# Designing a minibinder for 2-dehydro-3-deoxy-phosphogluconate aldolase

The target is 2-dehydro-3-deoxy-phosphogluconate aldolase from Betaproteobacteria.

Target sequence: MDLNTTLRTLGYVPVIEIDDANNALPLVEALIAGGIGCIEITLRTDAALAAIKTISKSGLPMTVGVGTLTRADQVPLCVDAGAQFAVSPGFTEALGKACQSALLPLLPGAVTPSEVLTALDAGFNTLKFFPASLHGGVAWLKAIYGPIPQATFCPTGGVQEDDIAAYLGCANVAAFGSSAVAPRALISSQNWDEITARATRMMSRVRAARPL

Starting binder: MSKELKSFIKRLERYKKYFTPEQFEKYLKVIEKFDKKGGDYDQVEIQIVNIEFKAEQNKKRRR

Folding the sequences together gives this model.
Amino acid sequence: MDLNTTLRTLGYVPVIEIDDANNALPLVEALIAGGIGCIEITLRTDAALAAIKTISKSGLPMTVGVGTLTRADQVPLCVDAGAQFAVSPGFTEALGKACQSALLPLLPGAVTPSEVLTALDAGFNTLKFFPASLHGGVAWLKAIYGPIPQATFCPTGGVQEDDIAAYLGCANVAAFGSSAVAPRALISSQNWDEITARATRMMSRVRAARPL
Amino acid sequence: MSKELKSFIKRLERYKKYFTPEQFEKYLKVIEKFDKKGGDYDQVEIQIVNIEFKAEQNKKRRR
Repeated sequence: MDLNTTLRTLGYVPVIEIDDANNALPLVEALIAGGIGCIEITLRTDAALAAIKTISKSGLPMTVGVGTLTRADQVPLCVDAGAQFAVSPGFTEALGKACQSALLPLLPGAVTPSEVLTALDAGFNTLKFFPASLHGGVAWLKAIYGPIPQATFCPTGGVQEDDIAAYLGCANVAAFGSSAVAPRALISSQNWDEITARATRMMSRVRAARPL
Repeated sequence: MSKELKSFIKRLERYKKYFTPEQFEKYLKVIEKFDKKGGDYDQVEIQIVNIEFKAEQNKKRRR
């Protein structure tokens, strides 16, 4: 099963900023309890790689990715930590080649047709659409589907609750991402019950839009 | 054991060789926890898809 098919089944990717790697396991357990099977941990905090490593070694059934990957020299660190996929806000040839050489699936960022075509030519057909709301949201995804139907997207950034069904209804959307289920403050305050409740509500909406 | 759980276990057995015995047993226990009537099978499907993705990555990295 490839990353695109996996993401289409999962439907939602919580985007995580984590400050203390000791919170990684309880966070993942809370997310699993709410029906979430995927996590994107951003490199924006110093604890990110340690958290990924803790999760990847736990044996818990969570697909763990790294977010905010922007440099090729970060790729070996992410692979060593056990990241199963990577997400970038953009794309460079060096980043793409580093991920391909490391057998690390990458979702490169693209918000224009030329960026989409560049990523496709490099062999990447599942892309991050970020920041989604600022670049036209659902309307942009519907527009790009006509001329470039082979590209699949994961919209992130400003995805509102009322928009979830519209995003997931697009043929060219694999999954969407947000921090709404597990914002940094809830993780830092160790409010696992609230995170599970948010995950349960989110996944109810996802399953309503995409029944399994 | 329910019919649905037996089917999910059979699906996972195809991937057993890509995990340690300890790890595979952990996955079976997680699947058993979700084996409830009335919607738990959606959660089981999600967890099986995760396990299948990880098995495919383990397979690729052994080559």

All structures and outcomes here are computed predictions, not laboratory measurements.

## Binder helix 3 and its surroundings

Problem: The starting binder is the first template, meaning the best design so far. How does F34Y+I51R+Q57S compare?

Solution: It ranks far lower. In the template, F34 on helix 2 touches target I32, while on helix 3, Q57 hydrogen-bonds to target Q84 and I51 lacks a steady partner. The mutant cannot be placed reliably, so its contacts offer no explanation.

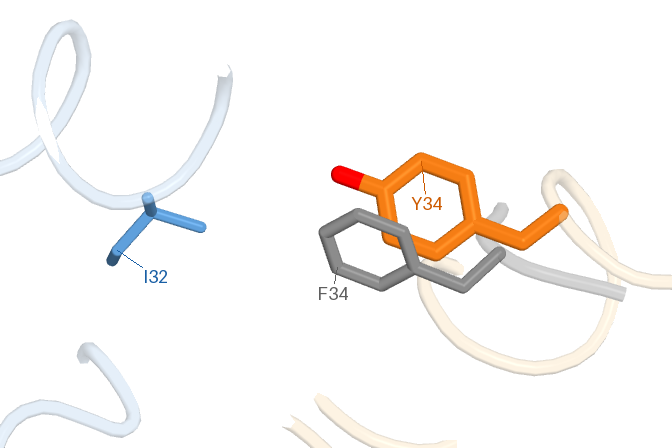
F34Y overlaid on the template's pose near target I32, with the old side chain gray, the new one orange and target residues blue. Each close-up shows one of several predicted models, with close polar atoms joined by dashes; some don't hold up in repeat predictions, and the text doesn't count them.

Problem: What does I46N+K54M do on helix 3?

Solution: Predicted affinity is much lower, and the binding mode is uncertain. Binder I46 rests against target L10, whereas K54 only grazes target Q84. A polar asparagine may suit that leucine poorly, although neither swap is isolated.

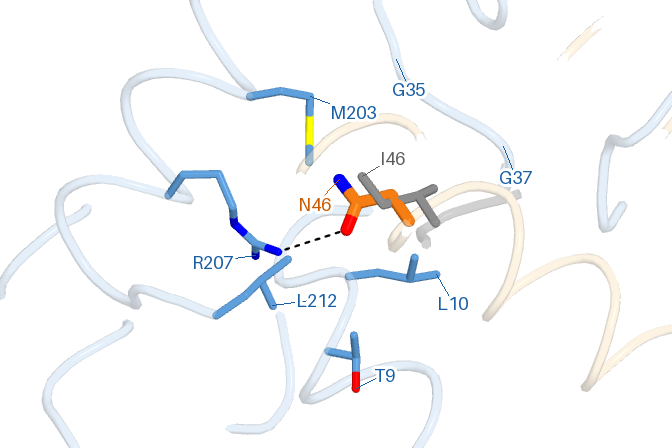
I46N among target T9, L10, M203 and L212.

Problem: How does E52M+K54E fare?

Solution: The calculation strongly disfavors it and finds no dependable pose. Binder E52 and K54 merely brush target M1 and Q84, respectively, so their contacts do not explain the drop.

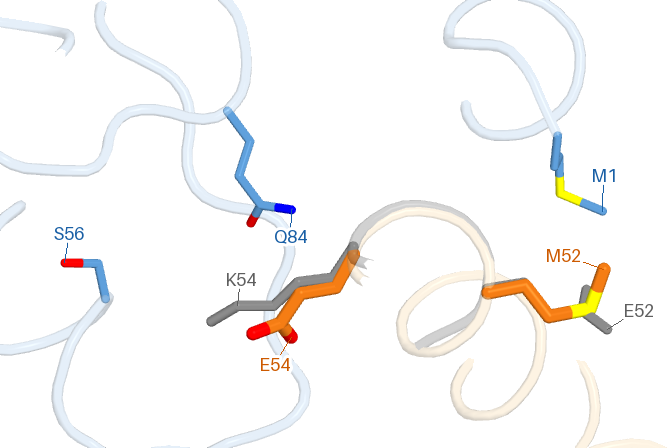
E52M+K54E overlaid on the template's pose near target M1 and Q84.

Problem: Where does V49L+N50L+F53V, in the middle of helix 3, rank?

Solution: Far lower, with no trustworthy placement. In the template, V49 and F53 cover the target's N-terminal residues around T6, while N50 hydrogen-bonds to target T63 and the backbone of G37 and P61. Leucine's side chain cannot make those bonds, and valine covers less surface than phenylalanine. Either loss could matter.

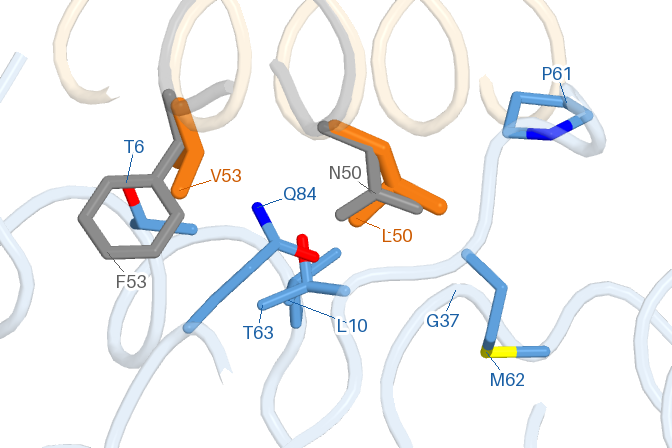
N50L+F53V overlaid on the template's pose near target T6, G37, P61 and T63.

Problem: What follows from shortening two side chains with E45D+E56N?

Solution: The mutant underperforms badly in silico, and its position is unresolved. Binder E45 lies against target L212, and E56 skims target M1. Lost reach might contribute, but these contacts hardly explain so large an effect.

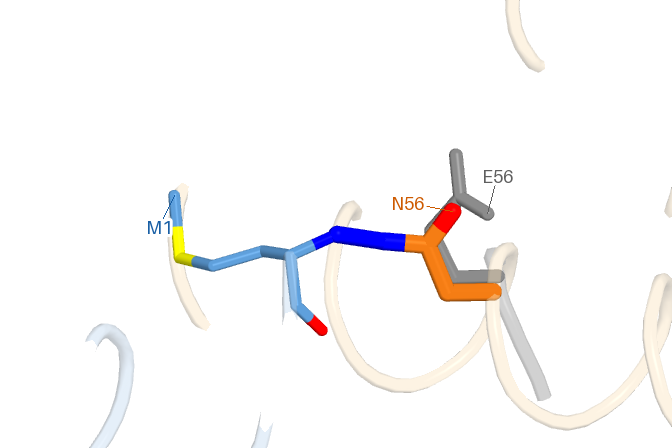
E56N beside target M1.

Problem: Q47L+R61M makes helix 3 more hydrophobic. What happens?

Solution: It is a poorer predicted binder, without a reliable pose, so the start remains the template. Binder Q47 touches target P61, and R61 hydrogen-bonds to the backbone of target L103. Methionine's side chain cannot donate that bond, which is one possible cause.

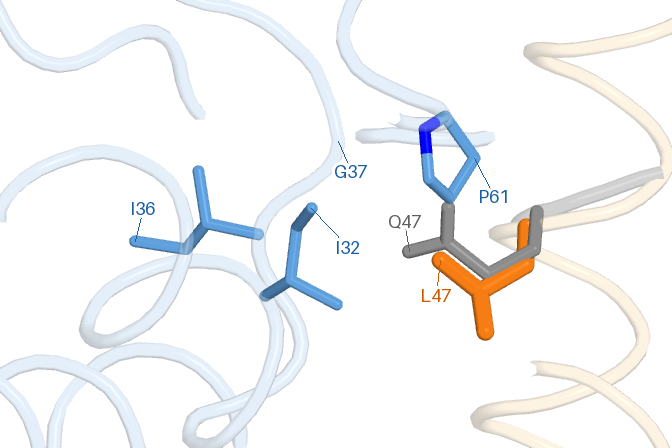
Q47L near target I32, I36, G37 and P61.

## Around target S58 to T63

Problem: How does N50S+Q57V compare?

Solution: Predicted affinity is higher, and this becomes the template. Binder S50 keeps asparagine's hydrogen bonds to target G37 and T63, gives up the one to P61, and adds backbone bonding with T63. Binder V57 still touches target Q84 but loses glutamine's hydrogen bonds.

Nearby, binder Y27 gains contact with target L60, and binder K54 with target M62 and T63. The smaller serine may let the helix settle closer, though the credit belongs to the pair.

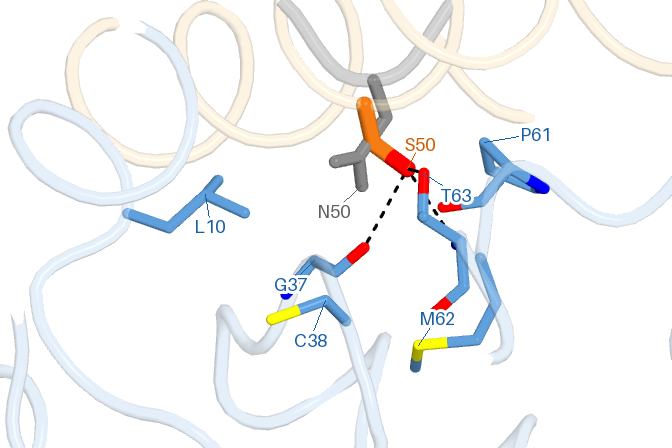
N50S beside target G37, P61, M62 and T63.

Problem: What does K26R+Y27H+K54M do across helices 2 and 3?

Solution: It outperforms the template in silico and replaces it. Binder R26 retains the hydrogen bond to target S58's backbone, adding a salt bridge with E29 and contact with L60. Binder H27 stays against target P61, leaves L60 and hydrogen-bonds to G59's backbone.

Binder M54 trades lysine's hydrogen bond to target M62 for broader contact across P61, M62, T63 and Q84, a surface that plausibly suits a flexible, nonpolar chain. K54M also appeared in the disfavored I46N mutant, which shifts suspicion there toward I46N, although the templates differ.

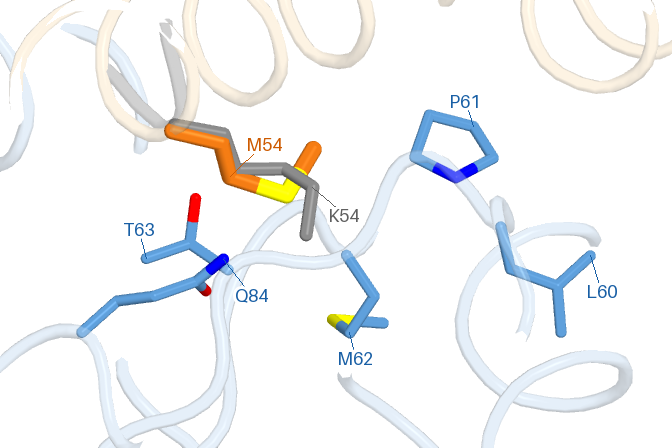
K54M beside target P61, M62, T63 and Q84.

## The rim near target G59, R207 and M1

Problem: Where does Q23R+D42E rank?

Solution: Lower than the template. Binder Q23 sits against target G59, whereas R23 only grazes that region. Binder E42 keeps target L212 and adds R207. Arginine may be too bulky at 23, but the swaps are not separated.

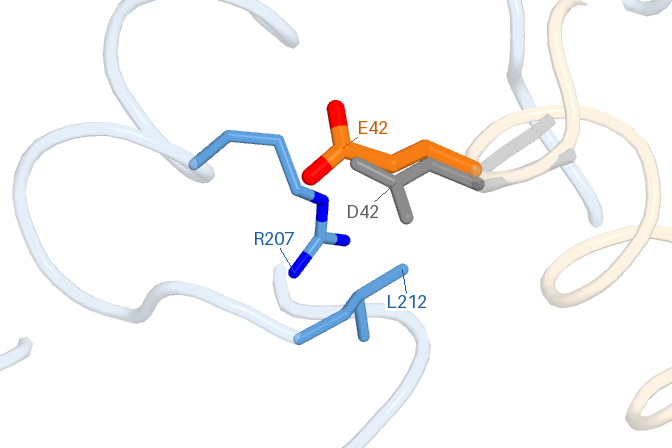
D42E near target R207 and L212.

Problem: What about D42T+E56Y, at opposite ends of helix 3?

Solution: Predicted affinity is about the same, and the template stays. Binder T42 adds target R207 to its L212 contact, and Y56 lies against target M1 and D2 where glutamate only brushed M1. Binder F53 loses target P105, perhaps offsetting those gains.

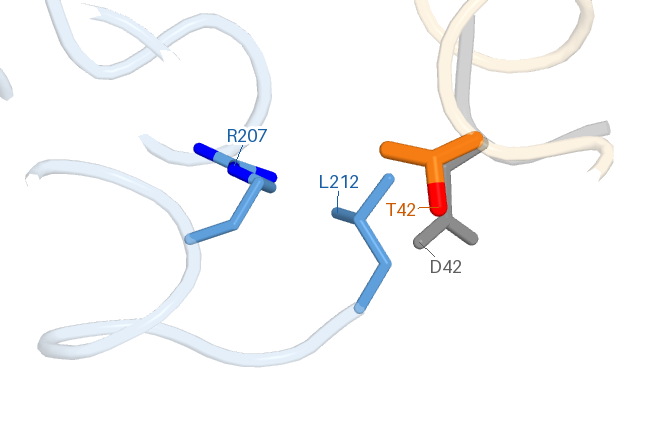
D42T near target R207 and L212.

Problem: Q23A+Q43A trims two glutamines. How does it fare?

Solution: The calculation favors it, making it the new template. Binder A23 preserves contact with target G59, while A43 only skims target G35, where glutamine rested, and R207. The contacts do not explain the gain; alanine's preference for helices might.

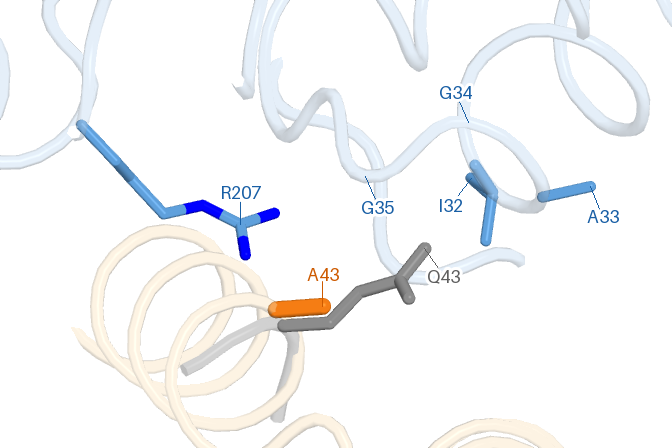
Q43A near target G35 and R207.

Problem: What is the effect of P21D+E52D?

Solution: The ranking hardly moves, and neither swap is kept. Binder position 21, on helix 2, has no steady partner either way. Binder D52 hydrogen-bonds to the backbone of target M1, which E52 only grazed. A bond to a potentially mobile chain end may be worth little.

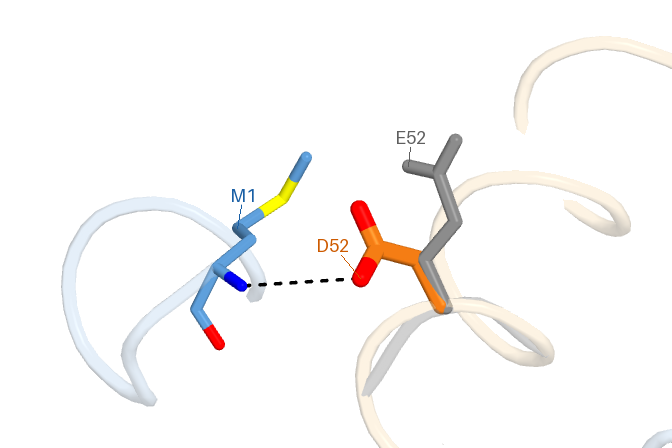
E52D beside target M1.

Problem: How does F34L+D40N, in helix 2 and the following loop, compare?

Solution: It ranks about level, leaving the template unchanged. Binder L34 retains little of phenylalanine's contact with target I32, and N40 loses aspartate's salt bridge with target R207. Neither interaction appears essential.

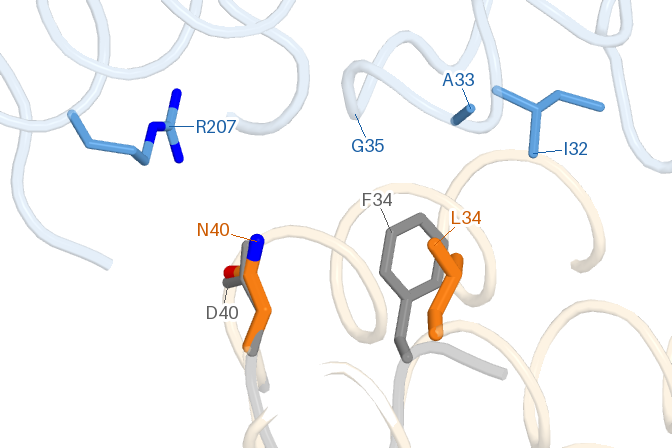
F34L+D40N near target I32 and R207.

Problem: And D40T+I46F?

Solution: This is a poorer predicted binder. Binder T40 also loses the bridge to target R207, while F46 adds target T9 and M203 to isoleucine's partners, L10 and L212. Since the previous mutant tolerates losing that bridge, the bulky ring is the likelier cause, despite its extra contacts.

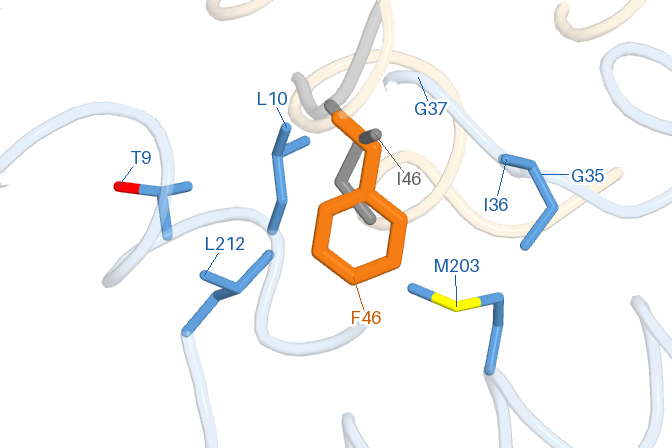
I46F among target T9, L10, M203 and L212.

## The center, near target P61 and Q84

Problem: What does R26E+I51E+F53L do?

Solution: Predicted affinity is far lower, with no credible pose. In the template, R26 bonds to target S58's backbone, I51 touches target P61, and F53 spans target D2, L3, T6, T63 and Q84. Plausible causes include repulsion between binder E26 and target E29, a charge against the proline, and the missing aromatic ring.

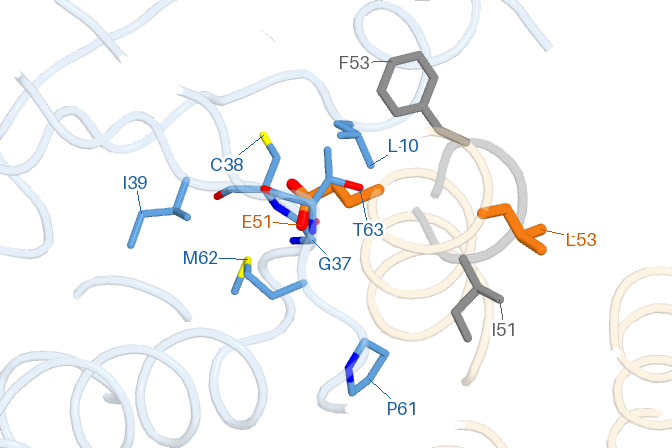
I51E+F53L overlaid on the template's pose near target P61, M62 and T63.

Problem: How does H27V+M54L fare?

Solution: It underperforms heavily in silico. Binder V27 loses histidine's hydrogen bond to target G59 and scarcely reaches P61. Binder L54 keeps only target Q84, giving up P61, M62 and T63. Branched leucine seems unable to match methionine's reach, though either swap could drive the drop.

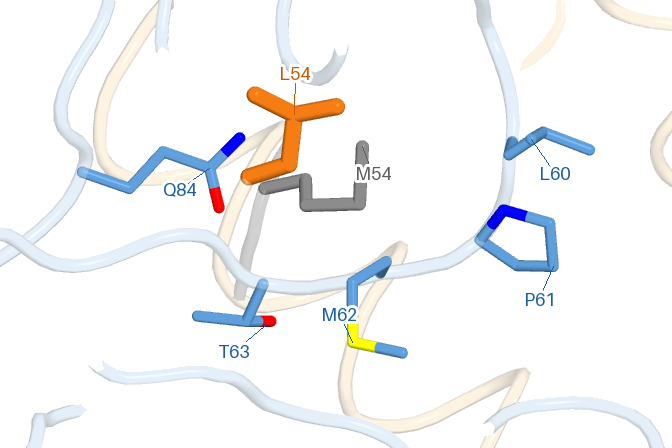
M54L beside target P61, M62, T63 and Q84.

Problem: Where does R26A+F53S+V57L rank?

Solution: Much lower, and its placement is uncertain. Alanine cannot reproduce binder R26's bond to target S58, and serine offers little of F53's broad surface. Leucine enlarges binder position 57 beside target Q84. Every mutant replacing F53 falls sharply, but always alongside other swaps.

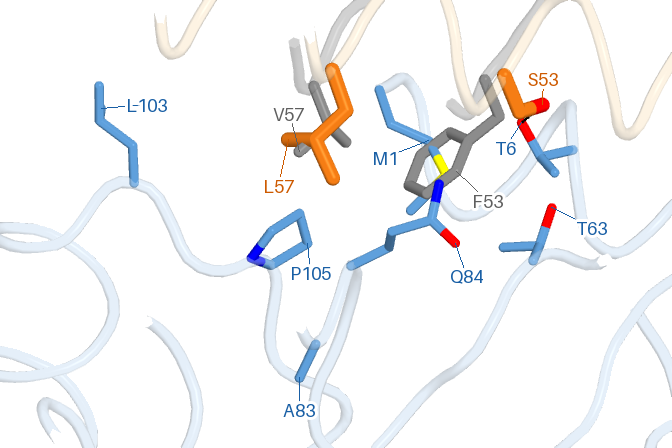
F53S+V57L near target T6, T63 and Q84.

Problem: What happens with H27N+E52P?

Solution: It is strongly disfavored by the calculation. Binder N27 preserves the bond to target G59 and contact with P61, while P52 loses only a glancing touch on target M1. Yet binder R26, V30 and F34 lose target G59, P61 and I32, respectively. Proline may distort helix 3 and thereby shift helix 2.

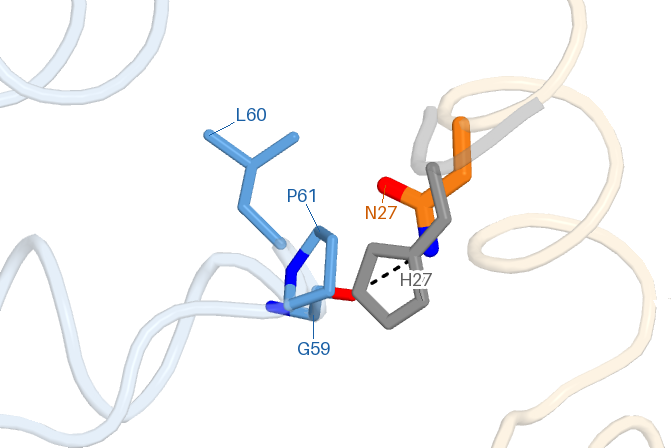
H27N near target G59, L60 and P61, with the template overlaid on the mutant's pose.

## The whole interface

The best design carries Q23A+K26R+Y27H+Q43A+N50S+K54M+Q57V and ranks far higher than the start.

Final sequence: MSKELKSFIKRLERYKKYFTPEAFERHLKVIEKFDKKGGDYDAVEIQIVSIEFMAEVNKKRRR

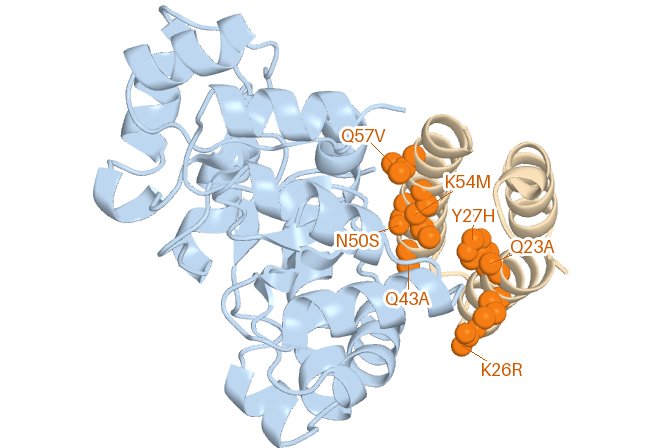
The final complex, with the target pale blue, the binder pale orange and side chains that differ from the start as orange spheres.

The predictions favor a binder that combines hydrogen bonds to the target's backbone with nonpolar coverage, although no swap is tested alone. On helix 3, that means a small, polar S50 facing target G37 and T63, aliphatic I46 against target L10, and V49 with aromatic F53 over the target's N-terminal region. A long, flexible M54 spans target P61 to T63, and V57 meets target Q84. Hydrogen-bond donors R26, H27 and R61 reach the backbone of target S58, G59 and L103.

At the rim, the calculation favors alanines at binder positions 23 and 43, while extra contacts with target M1 or R207 bring no evident gain. It disfavors mutants that put asparagine or phenylalanine at binder position 46, remove side-chain hydrogen-bond donors at 26, 27, 50 or 61, shrink F53, place leucine or glutamate at 54, or introduce proline into helix 3.